The starting design is a nanobody (VHH) modelled against a nucleotide modification associated domain-containing protein from Gimesia sp., where it lies across a largely helical surface and the neighboring loops. All structures and outcomes here are computer predictions, not measurements. Residues are numbered sequentially along each chain, not by an antibody scheme.

Target sequence: MAKNGEIVKIIESGYPVMMERFSDITKEQYDLFCRKQYDYGCGNITLGGDLDNDEDRMFALTALVIRMNDKVNRLKNIIVKHRGENAVEDETYMDAFKDLSVYGVIAQLVAEKVWGK

Starting design: QVQLQESGGGLVQAGGSLRLSCAVSGIIFSLNSMYWYRQAPGKQRELVAIITPDGIAFYADSAKGRFTISRDNTKNTVYLQMDNLKPEDTAVYYCNADKRLRDYWGQGTQVTVSS

Predicted starting complex, target first:
Amino acid sequence: MAKNGEIVKIIESGYPVMMERFSDITKEQYDLFCRKQYDYGCGNITLGGDLDNDEDRMFALTALVIRMNDKVNRLKNIIVKHRGENAVEDETYMDAFKDLSVYGVIAQLVAEKVWGK
Amino acid sequence: QVQLQESGGGLVQAGGSLRLSCAVSGIIFSLNSMYWYRQAPGKQRELVAIITPDGIAFYADSAKGRFTISRDNTKNTVYLQMDNLKPEDTAVYYCNADKRLRDYWGQGTQVTVSS
């Protein structure tokens, strides 16, 4: 069985352009999150609750799912209905993908009880 | 630019009702979930209700059974019907929307429930 380090090198060698871009995207995602966290803090995710409390944490996760679903609906509108043509210059389908990916990470932080710690 | 404008607050006796409205611009309203929050003096702002674009509602425990969130996509307006109001519902009520990982807020509308 190949070690994880060997698997990573095999994939990077086999798909050098894709894997370089994947790495850059994850760095950009981290930078986007840091800028938003600096600007807005933790409060909009906690919803006025205590995320160590199970009920409050599940409600916060529910709200995150709703935010993510809004992004999915935007993607369906742009990609499925308009064949990738973006009628609104302010928020492209790439913006929706970026936002959705960041929400996915936020949801893990909330579920693991490390949001704001 | 996202703009949210709440109205409908006021003074009401316990047991009474109020209907809040929020006019929204600067987003594609029919694709966005809308939120009502409230903030009592000295407390954190807390979520009251959420409504999805297709009309599915979610409520905080404090609002269940007494408050109803609704929306009119033709008027870009979200509503909060508040029934059986209690003194503990006294707060500034805020309409909220998310765009590009940023929360946008209205200026709020004061609801005061007297006993």

CDR3 makes most of the contacts. Its Asp98 and Asp103 form salt bridges with target Arg67, Lys99 pairs with target Asp90, and Arg100 pairs with target Asp95 and Asp99. Leu101 rests among target Leu32, Lys36, Asp99, Val102 and Tyr103, and Arg102 meets target Tyr40. In CDR1, Leu31 lies against target Asn77 and Ser33 hydrogen-bonds to target Asp70. Ile50 and Phe58 of CDR2 cover target Thr62, Ala63 and Ile66, while framework Tyr37 and Leu47 contact the target's own Leu47.

Each variant is made from, and compared with, the baseline, which is the best design up to that point. Substitutions always refer to the binder.

Applied to the starting design, Arg100Ser is predicted to be detrimental to binding. Arg100 forms two salt bridges in the acidic patch of target Glu91, Asp95 and Asp99, and its backbone hydrogen-bonds to target Lys36. Serine only grazes target Lys71, Glu91 and Asp99, and is probably too short to engage the patch. The baseline is unchanged.

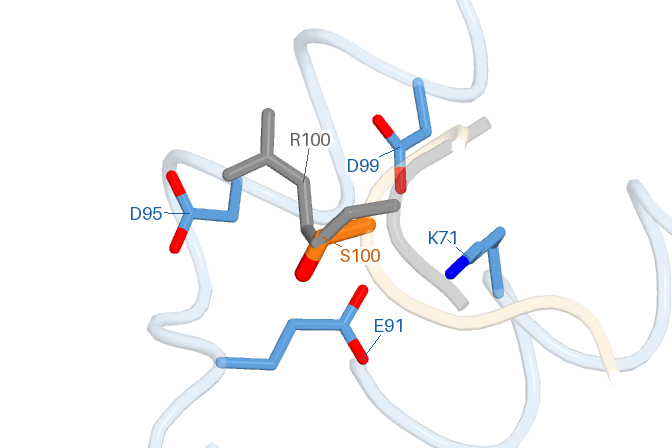
Arg100Ser with target Lys71, Glu91, Asp95 and Asp99, showing the old side chain in gray, the new one in orange and target residues in blue. Throughout, dashed lines are the polar contacts of just the one model drawn; the text goes by what most predictions agree on, which may be fewer bonds.

For Phe58Tyr, the predicted outcome is a gain of affinity. Both rings lie against target Thr62 and Ile66, and the added hydroxyl finds no evident hydrogen-bond partner. Elsewhere, binder Tyr37 gains contact with target Asn44 and binder Ile50 loses target Ala63, but these small changes do not clearly explain the gain. Phe58Tyr is carried forward into the baseline.

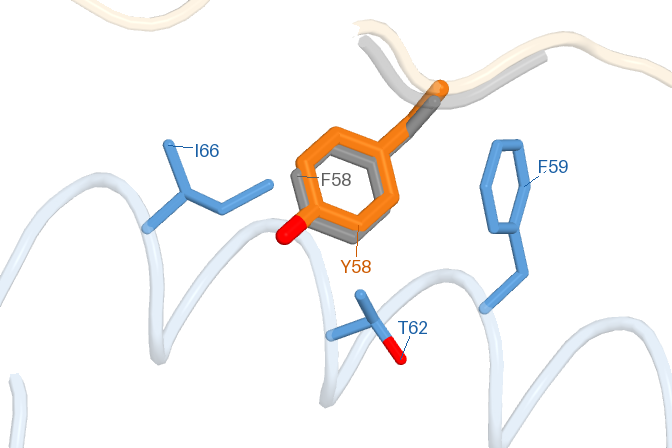
Phe58Tyr with target Phe59, Thr62 and Ile66.

With Asp103Asn, the binder is expected to bind much less tightly. In the baseline, Asp103 touches target Gly43, hydrogen-bonds to target Asn44 and forms a salt bridge with target Arg67. Asparagine merely rests against Asn44. Because the two side chains are nearly the same shape, the loss points to the negative charge and its bonds. Asp103 is retained.

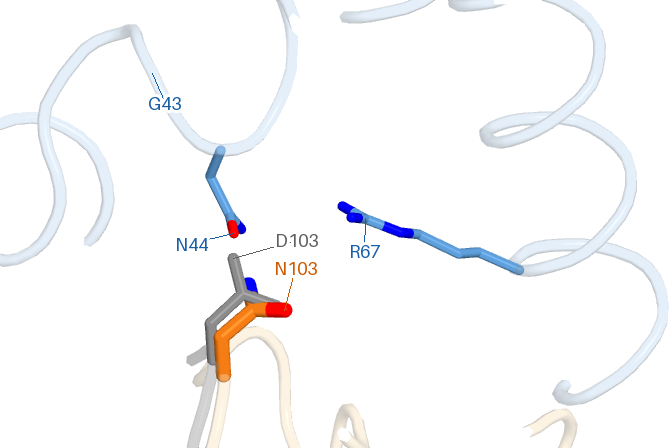
Asp103Asn with target Gly43, Asn44 and Arg67.

Together, Ser33Thr, Thr52Met and Tyr58Trp are predicted to be strongly detrimental, and the variant cannot be placed reliably on the target. In the baseline, Ser33 bonds to target Asp70, Thr52 brushes target Ile66, and Tyr58 covers target Thr62 and Ile66. All three replacements add bulk along one helix, so crowding is plausible, though no single cause can be identified. None is kept.

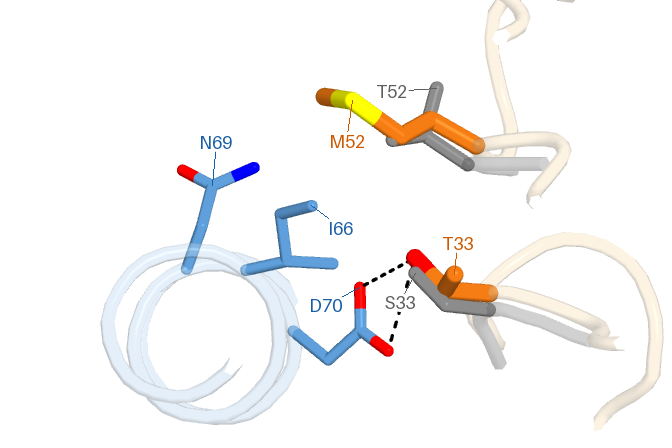
Ser33Thr and Thr52Met with target Ile66, Asn69 and Asp70.

For Arg100Trp, Leu101Trp and Arg102Met, the predicted outcome is a large loss of affinity. Trp100 lies against target Leu32, Lys36 and Asp99 without the arginine's salt bridges. Trp101 reaches target Phe33 but gives up target Asp99 and Tyr103, and Met102 hardly meets target Tyr40. Extra hydrophobic surface seems a poor exchange for the loop's polar contacts, and the set is discarded.

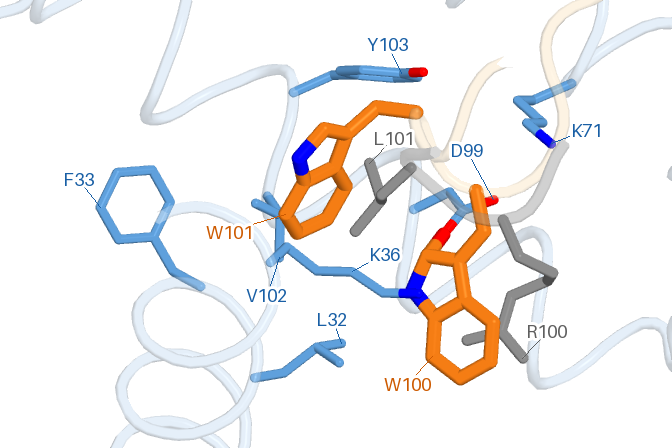
Arg100Trp and Leu101Trp with target residues including Leu32, Phe33, Lys36 and Asp99.

With Asp98Leu, Leu101Met and Asp103Trp, the binder is expected to bind much less tightly. Leu98 and Trp103 both touch target Arg67, but neither can form a salt bridge as the aspartates do. Met101 keeps the leucine's contacts except target Leu32, and the backbone bond between binder Leu47 and target Leu47 disappears. Removing both charge partners of Arg67 is a likely contributor. The baseline stands.

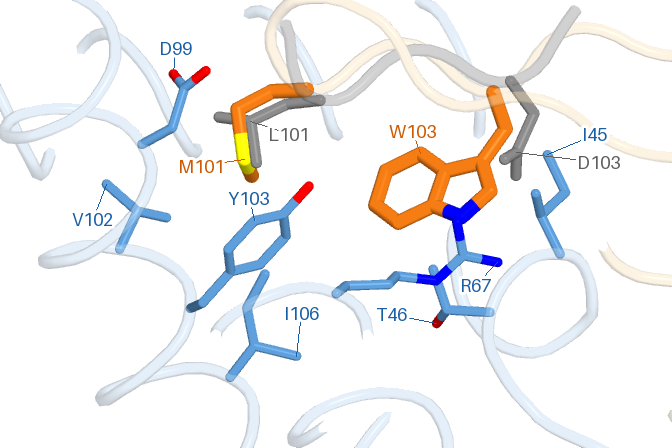
Leu101Met and Asp103Trp with target residues including Ile45, Arg67, Val102 and Tyr103.

Applied alone, Ser33Asp is predicted to be strongly detrimental, with no dependable binding arrangement found. Ser33 hydrogen-bonds to target Asp70 through both backbone and side chain. Aspartate would replace a small hydrogen-bond donor with a larger, negative group facing another carboxylate, so repulsion is a reasonable inference, although the new contacts are unknown. Ser33 stays.

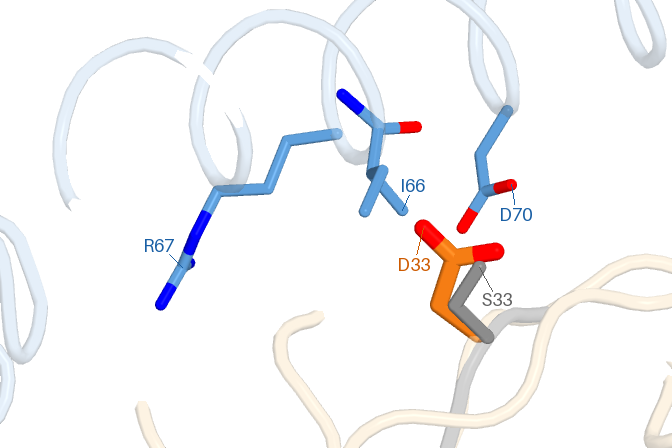
Ser33Asp, with the variant laid onto the earlier design's pose, beside target Ile66, Arg67 and Asp70.

For Asp98Leu on its own, the predicted outcome is a large loss of affinity. Leucine still touches target Arg67 and Tyr103, but the salt bridge to the former and the hydrogen bond to the latter are gone. Binder Asp103 also loses its bridge to Arg67, which suggests that the two aspartates hold this arginine jointly. The substitution is dropped.

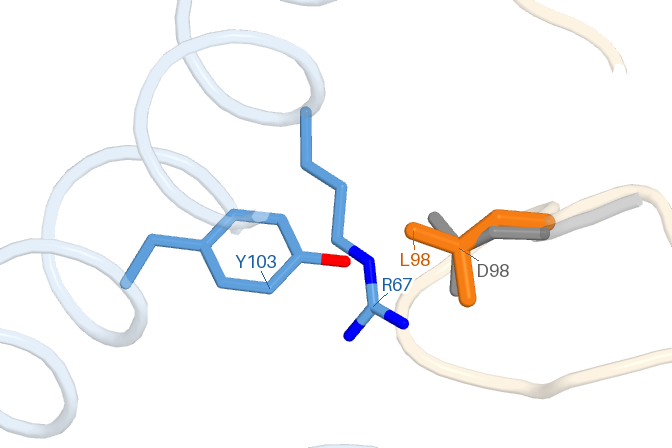
Asp98Leu with target Arg67 and Tyr103.

With Asn96His, Leu101Phe and Asp103Asn, the binder is expected to bind much less tightly, and its placement is too uncertain for contacts to be read. Baseline Asn96 only brushes target Asn44, whereas Leu101 and Asp103 are closely engaged. Asp103Asn is already unfavorable alone, so the effects of the other two remain unresolved. The baseline is kept.

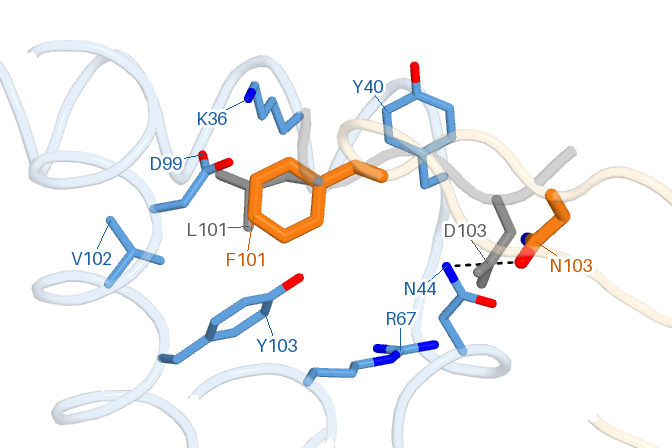
Leu101Phe and Asp103Asn with target residues including Lys36, Asn44, Arg67 and Tyr103.

In combination, Leu31Ile, Pro53Asp and Asp103Asn are predicted to be detrimental to binding. Ile31 loses target Asn77 and only skims target Asp70 and Arg74, while position 53 trades a faint contact with target Asp70 for one with target Asn73. Asn103 bonds to the backbone of target Asn44, and binder Tyr37 now bonds to target Thr46 and Arg67. These bonds may partly offset the missing salt bridge at position 103, but the variant is not adopted.

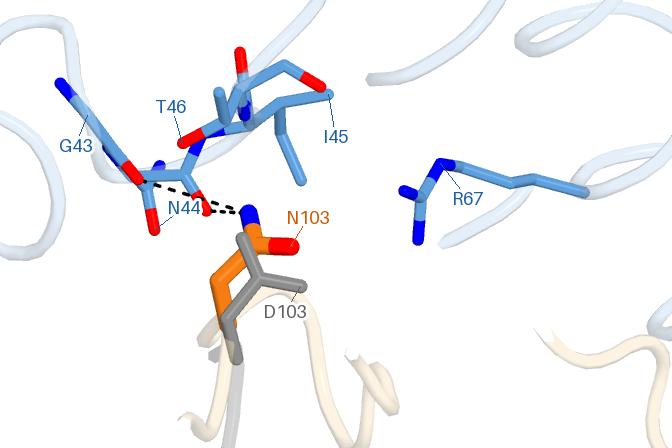
Asp103Asn with target Gly43, Asn44, Ile45, Thr46 and Arg67.

For Asp54Gln, the predicted outcome is a loss of affinity. Asp54, in CDR2, has no persistent contact with the target, and glutamine comes only just within reach of target Asn73. The contacts do not account for this result, and Asp54 remains.

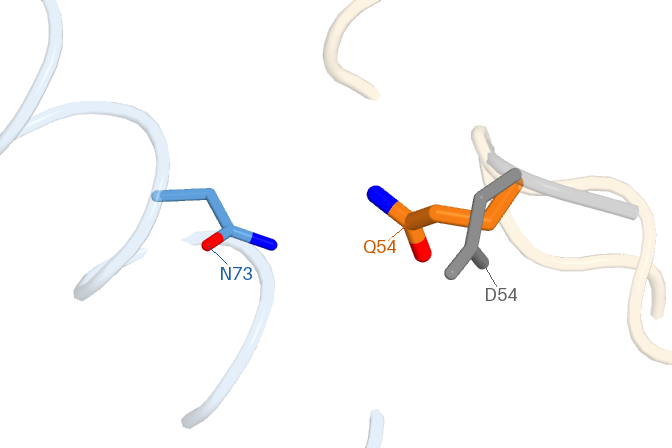
Asp54Gln with target Asn73.

With Tyr58Phe, Tyr59Gly and Leu101Phe, the binder is expected to bind much less tightly, and no trustworthy pose emerges. The first substitution reverses the earlier gain, the second removes a ring that lightly touches target Phe59, and the third puts a rigid ring in the leucine's pocket. Added flexibility in CDR2 or crowding in that pocket could contribute. None is carried forward.

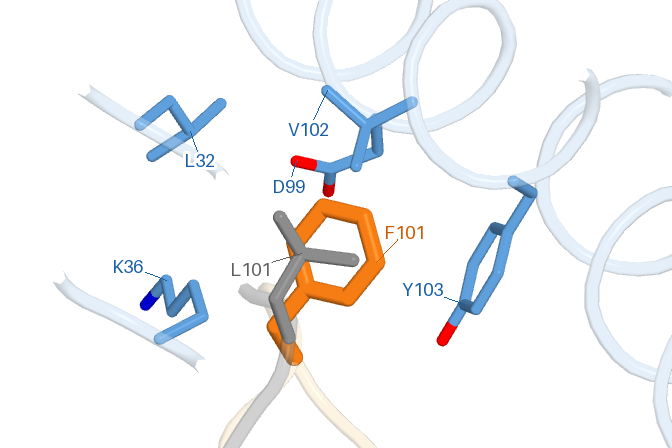
Leu101Phe with target Leu32, Lys36, Asp99, Val102 and Tyr103.

Applied together, Tyr35Arg, Arg100Tyr and Asp103Trp are predicted to be strongly detrimental. Position 35, previously in slight contact, now bonds to the backbone of target Ala63 but brings a positive charge close to target Arg67. Tyr100 bonds to the backbone of target Asp90 and Glu91, and Trp103 to target Tyr40 and Tyr103, yet both positions lose their salt bridges. The new bonds apparently do not make up for the poorer charge pairing. The baseline is unchanged.

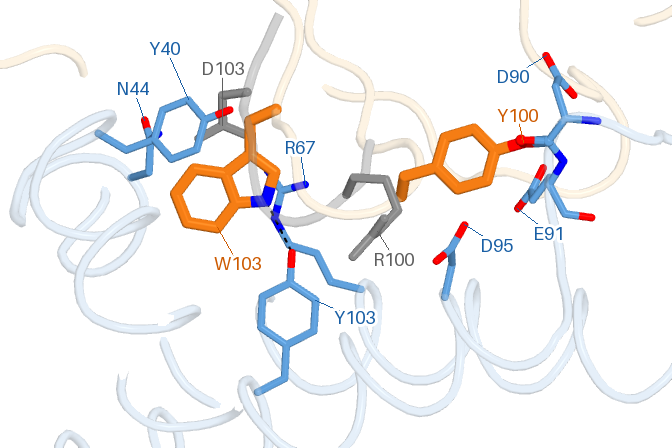
Arg100Tyr and Asp103Trp with target residues including Tyr40, Arg67, Asp90, Glu91 and Tyr103.

For Leu31Lys, Arg100His and Arg102Tyr, the predicted outcome is a large loss of affinity. Lys31 leaves target Asn77 and scarcely touches target Asp70; its charge may be ill suited to the vicinity of target Arg74. His100 keeps only a contact with target Asp95, while Tyr102 lies against target Tyr40 as the arginine does. The loss cannot be assigned to one substitution, and the variant is set aside.

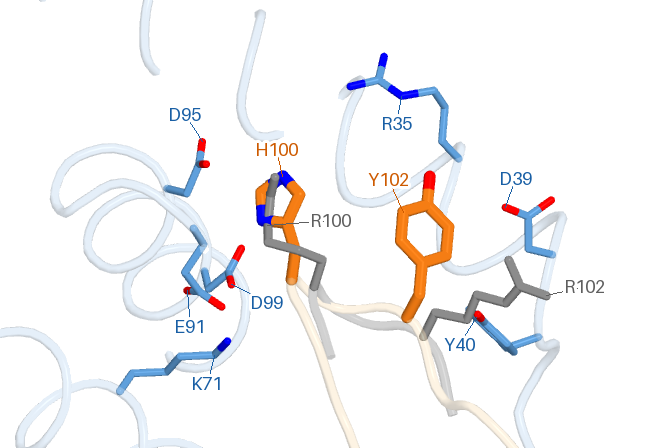
Arg100His and Arg102Tyr with target residues including Tyr40, Glu91, Asp95 and Asp99.

With Asp98Phe, Lys99Asp and Leu101Phe, the binder is expected to bind much less tightly, and it sits differently on the target. Phe98 leaves target Arg67 for target Lys71, and the charge reversal at position 99 removes the salt bridge to target Asp90. Phe101 moves out of the leucine's pocket to target Arg74, Ile78, Thr92 and Ala96. Losing these anchors at once probably displaces CDR3. The baseline stands.

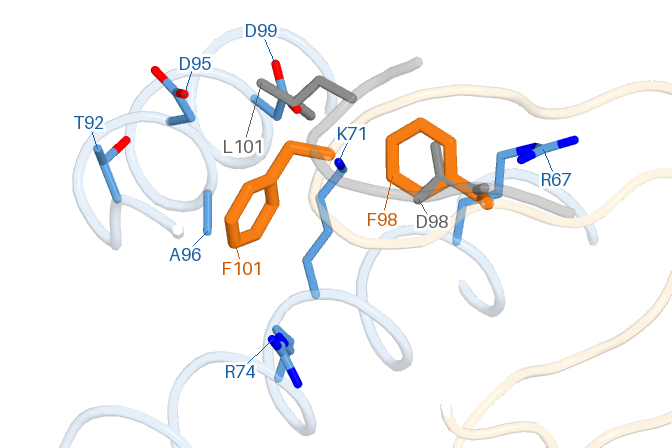
Leu101Phe and Asp98Phe, with the old binder laid onto the new pose, beside target residues including Arg67, Lys71, Arg74 and Ala96.

As a single substitution, Arg100Asn is predicted to be strongly detrimental. Asparagine has only glancing contacts with target Lys71 and the surrounding acidic residues, replacing the arginine's salt bridges and backbone bond to target Lys36. As with serine, a short polar side chain seems unable to take hold here. Arg100 is retained.

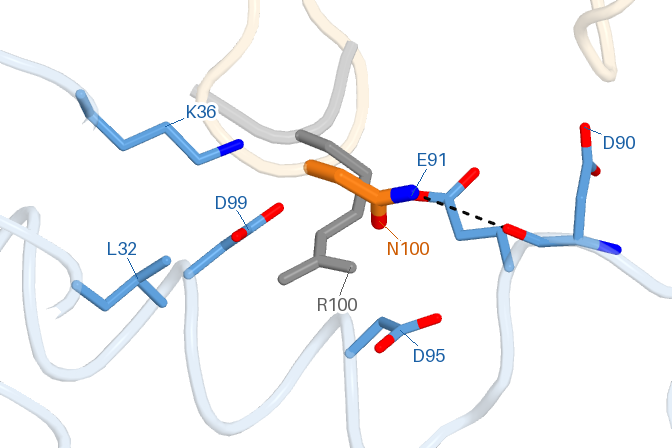
Arg100Asn with target residues including Lys36, Glu91, Asp95 and Asp99.

For Leu31Ala, the predicted outcome is a large loss of affinity. Alanine no longer reaches target Asn77 and makes only marginal contact with target Asp70. Binder Asp98 also packs less closely against target Arg67. Although peripheral, position 31 may help seat the rest of the binder. Leu31 stays.

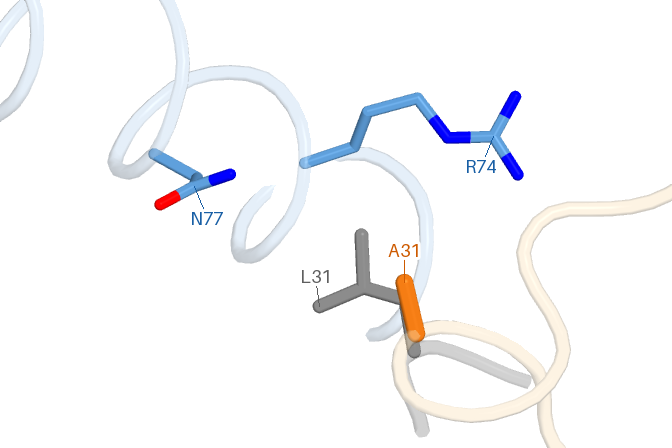
Leu31Ala with target Arg74 and Asn77.

With Leu31Asn, the binder is expected to bind much less tightly. Asparagine is close to leucine in size, but it only brushes target Asp70 and Asn77 and forms no hydrogen bond to replace the leucine's packing. Polarity without a well-placed partner appears to be of no help, and the baseline is kept.

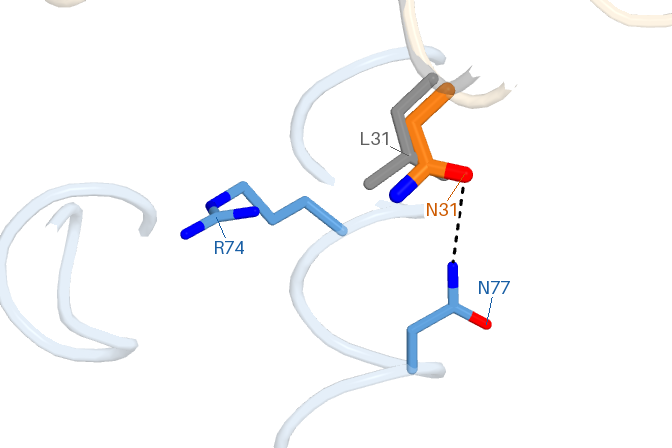
Leu31Asn with target Arg74 and Asn77.

Applied together, Leu31Glu, Ile56Thr and Arg100His are predicted to be beneficial for binding. Glu31 replaces simple packing with a hydrogen bond to target Asn77 and a salt bridge to target Arg74. Position 56 has no lasting target contact before or after. His100 gives up the arginine's salt bridges but keeps the backbone bond to target Lys36, touches target Asp95 and hydrogen-bonds to target Asp99. The framework also resettles: binder Tyr37 and Leu47 release target Leu47, while binder Tyr37 and Arg45 bond to the backbone of target Thr46 and Gly49, respectively. The new charge pair is a plausible contributor, but no substitution is tested alone. All three enter the baseline.

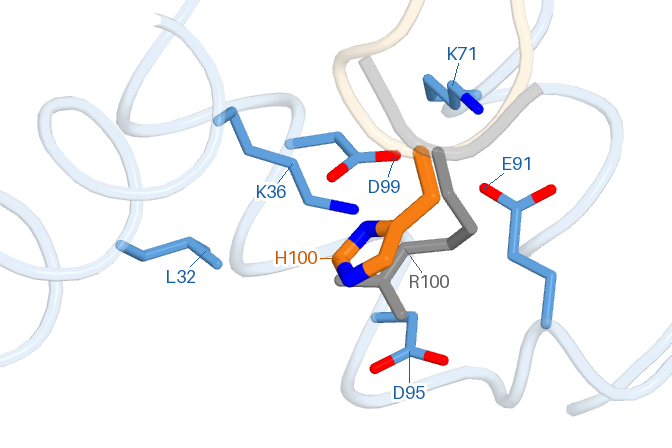
Arg100His with target residues including Lys36, Glu91, Asp95 and Asp99.

The best design overall therefore carries Leu31Glu, Ile56Thr, Phe58Tyr and Arg100His. Its interface is modelled with confidence, and it is predicted to bind much better than the starting design.

Final design: QVQLQESGGGLVQAGGSLRLSCAVSGIIFSENSMYWYRQAPGKQRELVAIITPDGTAYYADSAKGRFTISRDNTKNTVYLQMDNLKPEDTAVYYCNADKHLRDYWGQGTQVTVSS

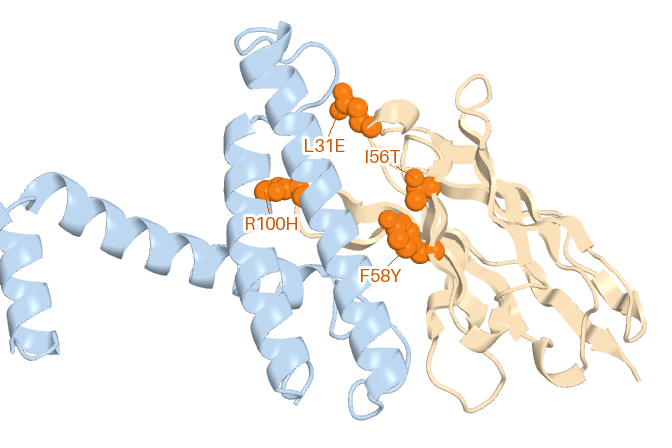
The whole final complex, with the target in pale blue, the binder in pale orange and the side chains that differ from the start as orange spheres.

Against this target, the predictions favor a CDR3 matched to the local charges. Aspartates at binder positions 98 and 103 flank target Arg67 and bond to target Tyr103 and the loop around target Asn44, and making either one neutral carries a large predicted cost. Position 100 appears to need a side chain that reaches and bonds to target Asp99, as arginine does and histidine does in the final combination; serine and asparagine fall short. Lys99 facing target Asp90, Leu101 in the pocket by target Val102 and Tyr103, and Arg102 against target Tyr40 are also retained, although their replacements are tested only in combinations.

Outside CDR3, the predictions favor a small hydrogen-bond donor, serine, at position 33 opposite target Asp70, and tyrosine over phenylalanine at position 58 on target Thr62 and Ile66. Position 31 does best when it engages target Asn77, through leucine or, in the final combination, a glutamate that also pairs with target Arg74. The predictions argue against placing like charges beside target Asp70 or Arg67, shortening the side chains at positions 31 and 100 so that they lose their partners, and exchanging CDR3's charged anchors for bulky hydrophobic residues.